# Substitutions in a minibinder against a Corallococcus protein

The target was a bacterial transcriptional activator domain-containing protein from Corallococcus.

Target sequence: MSASSFRSAFRLAVFCLSSGAVLGACSKAPEQPEFDHGLKKPLVRKLREELAETPCDKAKAQQLAQLLLDTGDMKGLTRVTDTFGEKCGPNIVLLQLAYTANARAGEKELALKAATALVAAQPDNASYHVWRGLSLEALGRTEETAAELQKAFDLHPGQRPILNSLVKTYDALGKPCEALAAYQRFVENAKPSEAKSAEVQEQLQERAAKTSCPAPEAAAPDASVTPEAAAKP

Starting binder sequence: MDLEEFIDFLVANADKISEEERKKWLNKGYFFYGSITFKKLVEKKVKEKNPELYKDYLEVLESDDDESFSFFSFLIAAKKLQRRLS

All structures and binding effects described here were predicted by computation, and none was measured.

## 1. Asp64Tyr

If Asp64Tyr went ahead, the starting design was predicted to remain the better binder. Asp64, in a binder loop, lay against target Ser193 and hydrogen-bonded to its backbone and side chain. The variant could not be placed reliably on the target. A short carboxylate suits the hydrogen-bond donors of a serine, and a bulky phenol probably could not reproduce that geometry. The starting sequence stayed as the working design, the best so far and the basis for the next variant.

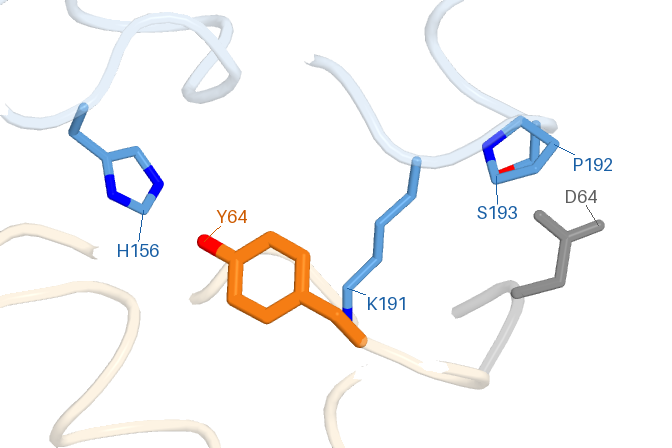
Asp64Tyr, with the old side chain in gray, the new one in orange, and target His156, Lys191, Pro192 and Ser193 in blue. Each close-up shows one of several predicted models, with close polar atoms joined by dashes; the discussion ignores those that don't recur across predictions.

## 2. Phe32Thr

As long as it carried Phe32Thr, the binder was expected to underperform the working design. Phe32, in binder helix 2, rested against target Ser127 and Tyr128 while its backbone hydrogen-bonded to Ser127. With threonine, no dependable complex emerged. This small, β-branched residue covers less surface and is less comfortable in a helix, so it may have compromised both the packing and the backbone alignment. Phe32 was kept.

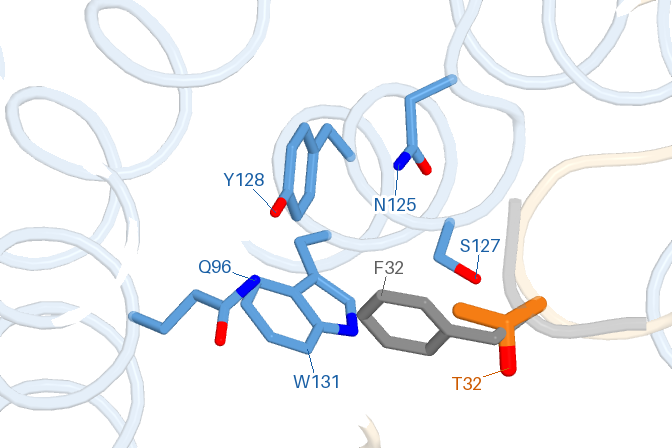
Phe32Thr beside target Asn125, Ser127, Tyr128 and Trp131.

## 3. Leu3Thr

Leu3Thr rendered the binder less potent in predicted binding and was set aside. Leu3, in binder helix 1, had no consistent contact with the target, and the variant's placement was uncertain, so the contacts did not explain the result. The leucine may have supported the binder's own fold.

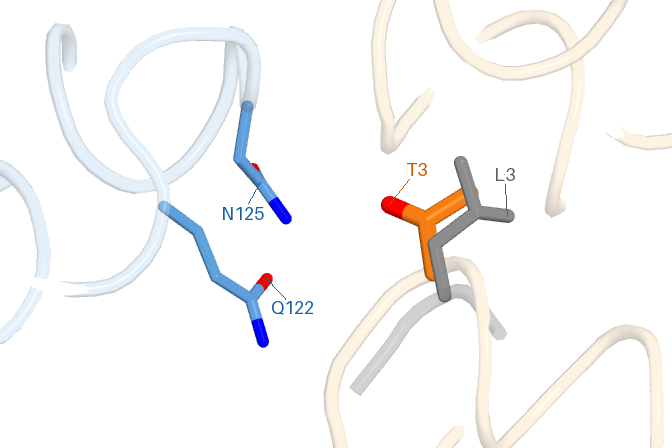
Leu3Thr with target Gln122 and Asn125.

## 4. Val60Trp

If Val60Trp was introduced, the working design kept the advantage in computed binding. Val60, in binder helix 4, hydrogen-bonded to target Lys191 through its backbone. Tryptophan could in principle make the same bond, yet the variant had no well-defined binding position. Its large indole may have disturbed the packing that presented this stretch of backbone. Valine stayed.

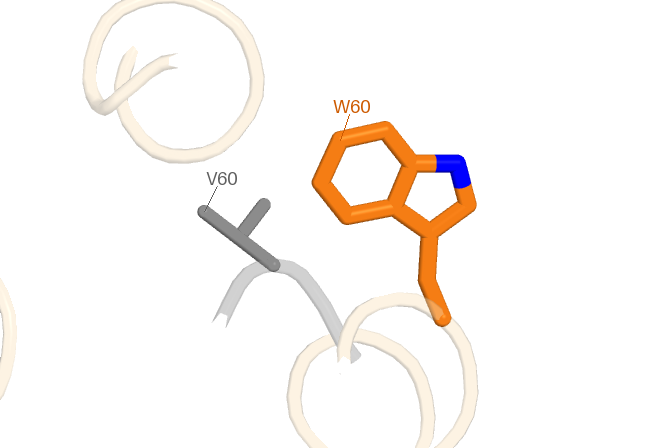
Val60Trp, with no target residue near enough to be drawn.

## 5. Val60Lys

With Val60Lys included, the binder was predicted to fall short of the working design. The modelled complex was too uncertain to show whether the backbone bond to target Lys191 survived. Repulsion between the lysines was conceivable, but neutral tryptophan had also lost ground, so a preference for a compact side chain was the simpler inference. The substitution was dropped.

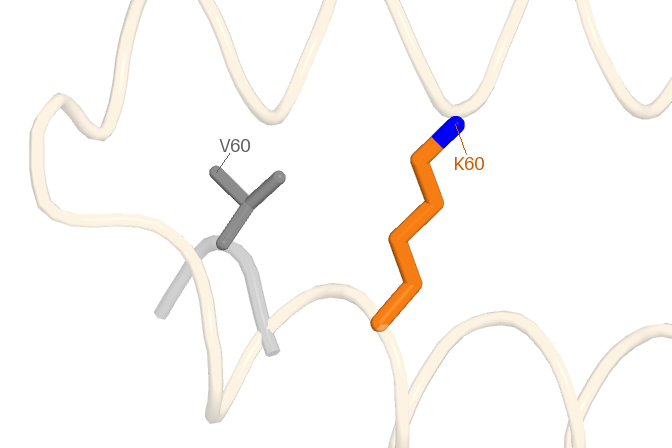
Val60Lys, with no target residue within drawing range.

## 6. Leu75Lys

Leu75Lys made the design a weaker binder in the model. Leu75, in binder helix 5, nestled against target Gln96, whereas the lysine variant gave no trustworthy arrangement of the proteins. Lysine replaces a branched hydrocarbon tip with a charge that is costly to remove from water, which probably suited this packing site poorly. Leucine was retained.

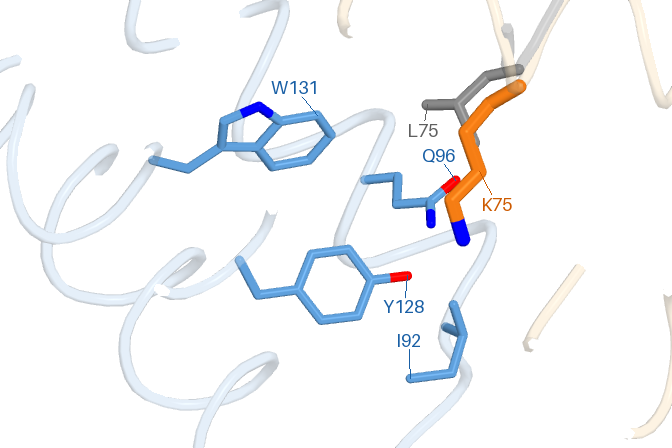
Leu75Lys among target Ile92, Gln96, Tyr128 and Trp131.

## 7. Phe32Gln

If Phe32Gln was made, the working design was expected to be the stronger binder. The binder's phenyl ring had lain against target Ser127 and Tyr128, and without it the binding position was unresolved. Glutamine fits helices better than threonine does, so the decline with both pointed toward the missing ring as the shared cause. Phe32 again stayed.

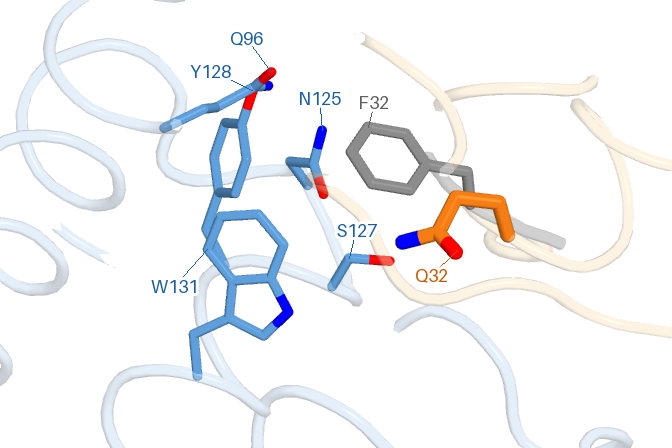
Phe32Gln near target Gln96, Ser127, Tyr128 and Trp131.

## 8. Lys79Tyr

As long as Lys79Tyr was present, the binder trailed the working design in predicted affinity. Lys79, in binder helix 5, only grazed target Gln62, and no reliable contacts could be assigned to the tyrosine. Removing the positive charge was apparently not enough to help, at least when a rigid aromatic ring took its place. The variant was discarded.

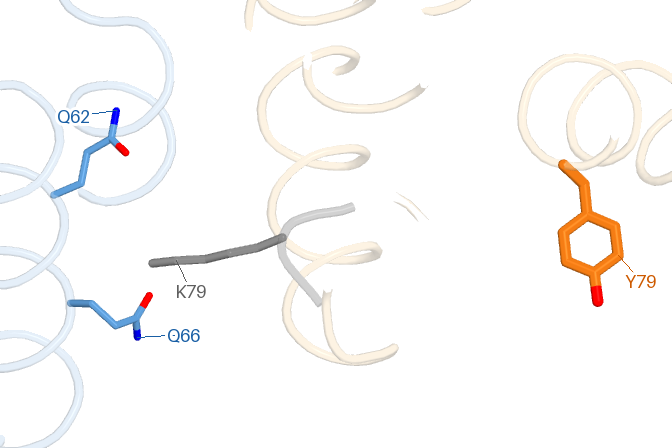
Lys79Tyr with target Gln62 and Gln66.

## 9. Lys79Gln

Lys79Gln rendered the binder more potent in predicted binding. Where lysine had merely brushed target Gln62, glutamine formed a hydrogen bond to it. Elsewhere, binder Leu75 gained packing against target Val93, while binder Thr37 lost its packing against target Asp124.

An amide can both donate and accept hydrogen bonds, making glutamine a natural partner for another glutamine. Its reach and flexibility probably matched this site better than those of lysine or tyrosine. The variant became the working design.

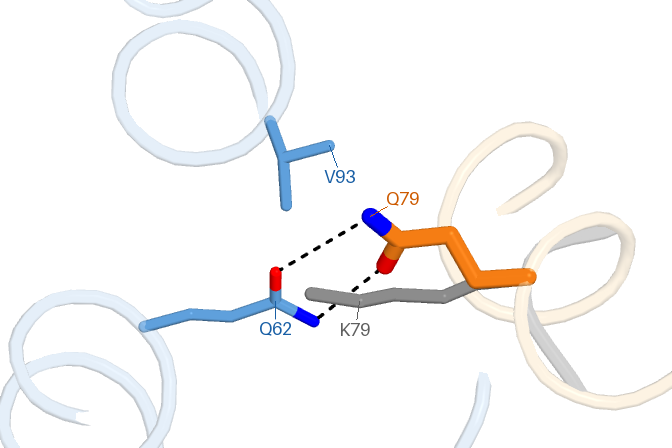
Lys79Gln with target Gln62 and Val93.

## 10. Phe31Asn

If Phe31Asn was added, the working design was predicted to be outperformed by a wide margin. Phe31, in binder helix 2, had leaned against target His156 and Gln159, and asparagine hydrogen-bonded to both. The binder also shifted on the target, and the backbone of its Ser35 recovered a hydrogen bond to target His156 seen in the starting complex.

A phenyl ring can cover polar side chains but does little to satisfy their donors and acceptors. The small amide probably served them better, although the repositioning may also have contributed. Asn31 was carried forward with Gln79.

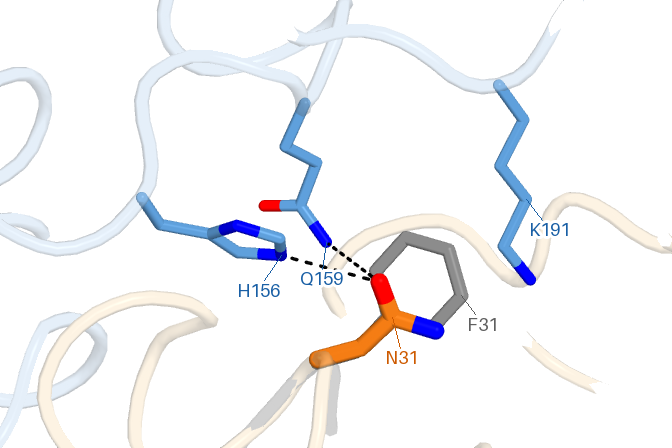
Phe31Asn beside target His156, Gln159 and Lys191.

## 11. Asn27Asp

With Asn27Asp included, the binder was expected to bind far more weakly than the working design. In that design Asn27, in binder helix 2, hydrogen-bonded to target Lys191. Aspartate might seem an even better partner for lysine, but the variant yielded no credible bound arrangement. The site may have needed the amide's donor group, or another negative charge may have been unwelcome alongside the binder's acidic loop around Asp64. Asn27 was kept.

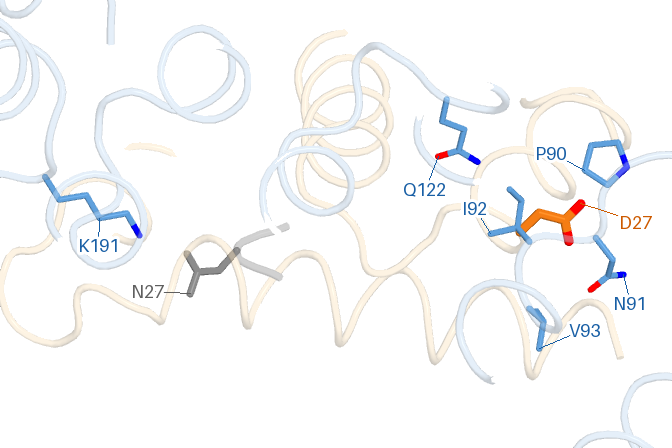
Asn27Asp with target residues including Ile92, Val93, Gln122 and Lys191.

## 12. Leu61Gly

Leu61Gly left the binder far less potent in computed binding. Leu61, in binder helix 4, made only glancing contact with target Lys191 and Pro192, and the variant could not be positioned with any certainty. Such light contact hardly accounted for so large a loss. Glycine removes hydrophobic bulk and loosens helices, so it plausibly destabilized the segment bearing binder Val60. The working design was unchanged.

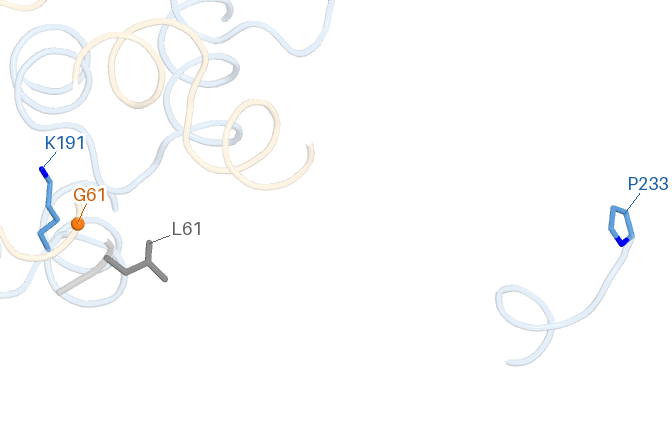
Leu61Gly with target Lys191 and Pro233.

## 13. Phe32Lys

If Phe32Lys went ahead, the working design was predicted to be much the better binder. Binder Phe32 still provided packing against target Ser127 and Tyr128 and backbone hydrogen bonding to Ser127, while the lysine variant had no clear binding mode. Threonine, glutamine and lysine differ in length and charge, yet all fared worse, which suggested a need for a broad nonpolar side chain. Phenylalanine remained.

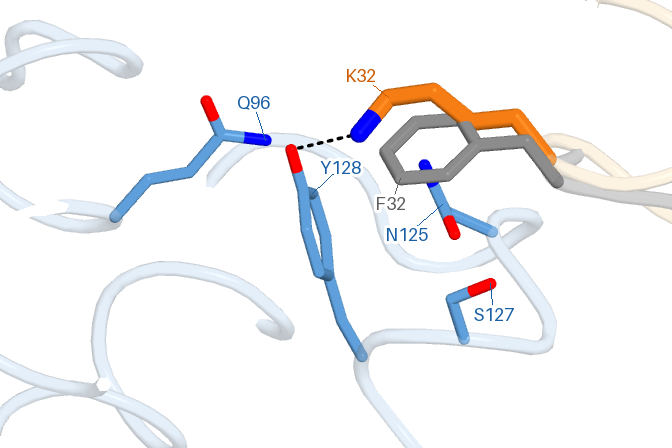
Phe32Lys near target Gln96, Asn125, Ser127 and Tyr128.

## 14. Ser63Ala

As long as Ser63Ala was included, the binder was predicted to outbind the working design. Ser63, in the binder loop after helix 4, had scarcely reached target Lys191, whereas Ala63 hydrogen-bonded to it through the backbone. A methyl group cannot make that bond itself, so the effect was presumably indirect: losing the hydroxyl may have let the loop turn a carbonyl toward the lysine. Ala63 joined Asn31 and Gln79 in the working design.

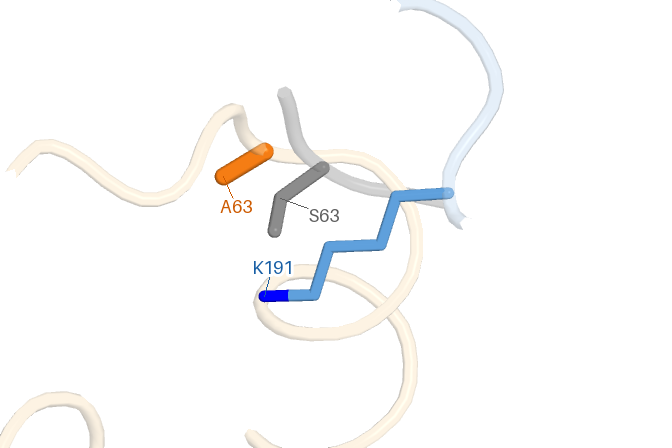
Ser63Ala beside target Lys191.

## 15. Ser70Phe

Ser70Phe rendered the binder much less potent in modelled binding. Ser70, in a binder loop, had no persistent target contact, while phenylalanine pressed against target Ser127, Val130, Gln159 and Ile162. The binder shifted, however. Its Asn31 lost the hydrogen bonds to target His156 and Gln159, and its Ala63 lost the backbone bond to target Lys191. Accommodating the ring apparently cost more in polar contacts than the new packing repaid, and serine was retained.

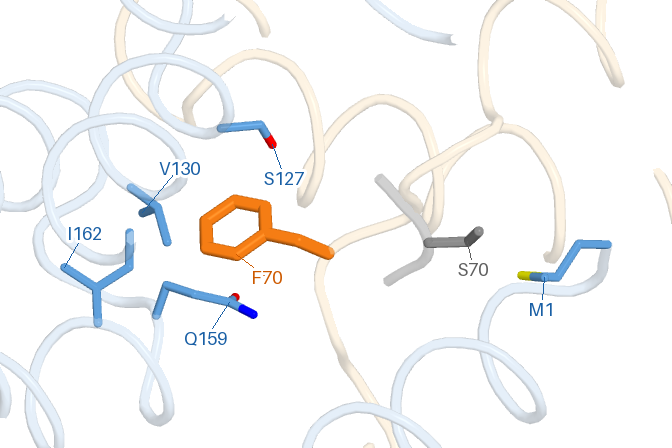
Ser70Phe among target Ser127, Val130, Gln159 and Ile162.

## 16. Ser68Glu

If Ser68Glu was introduced, the working design was expected to stay ahead as a binder. Ser68, in the same binder loop, lightly touched target Ser2, and glutamate found no lasting partner. This small change in contacts left the result largely unexplained, although extra negative charge may have unsettled an already acidic loop. The substitution was not kept.

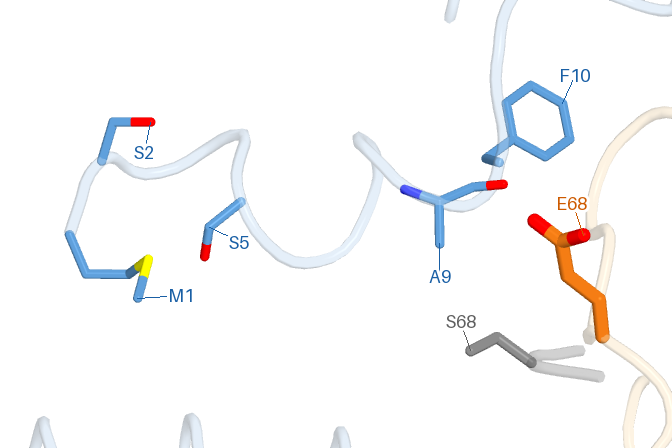
Ser68Glu with target Met1, Ser2, Ser5, Ala9 and Phe10.

## 17. Val60Trp

With Val60Trp included, this time alongside Asn31, Ala63 and Gln79, the binder was predicted to fall far behind the working design. Trp60 preserved valine's backbone hydrogen bond to target Lys191, but the binder moved. Its Ser35 lost the backbone bond to target His156, and its Gln79 lost the bond to target Gln62. Together with the earlier tryptophan and lysine variants, this suggested that a larger side chain here disturbed the overall fit. Valine was kept.

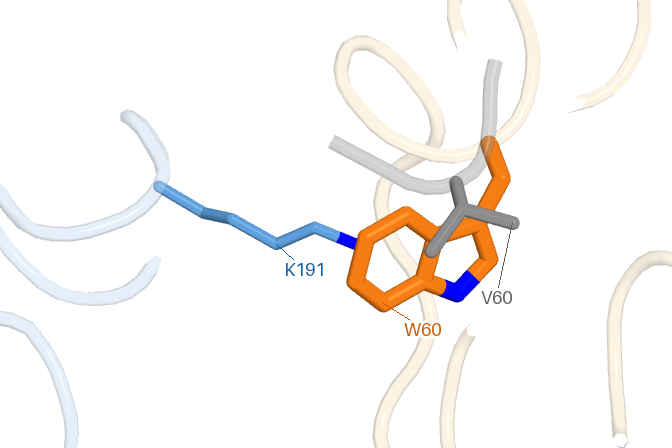
Val60Trp beside target Lys191.

## The resulting design

The best design overall was variant 14, which combined Phe31Asn, Ser63Ala and Lys79Gln. It was predicted to bind far better than the starting design, and its interface was modelled with confidence.

Final binder sequence: MDLEEFIDFLVANADKISEEERKKWLNKGYNFYGSITFKKLVEKKVKEKNPELYKDYLEVLEADDDESFSFFSFLIAAQKLQRRLS

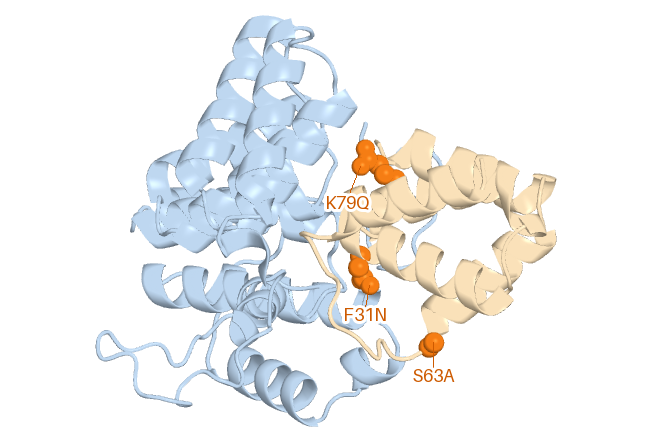
The whole final complex, with the target in pale blue, the binder in pale orange, and the side chains from Phe31Asn, Ser63Ala and Lys79Gln as orange spheres.

## What this target wants from a binder

The predictions favored neutral amides opposite several polar target side chains: binder Asn31 at target His156 and Gln159, binder Gln79 at target Gln62, and binder Asn27 at target Lys191. They favored nonpolar packing from binder Phe32 against target Ser127 and Tyr128, and from binder Leu75 against target Val93 and Gln96. Binder Phe71 and Phe72 together covered an aromatic patch of target Phe6, Tyr99 and Trp131, although neither was varied.

The backbone carried much of the remaining interface. Binder residues 32 and 33 bonded to target Ser127 and Ala126, and binder residues 35 and 36 to the target's Leu155 and His156 segment. Compact side chains were preferred at binder Val60 and Ala63, whose backbones engaged target Lys191, as was a short carboxylate at binder Asp64, facing target Ser193.

The predictions disfavored polar replacements for binder Phe32, lysine at 75, aromatic bulk at 31, 64, 70 or 79, larger residues at 60, and added acids at 27 or 68. They also favored keeping binder Leu3 and Leu61, which had little or no target contact but may have held the binding surface in shape.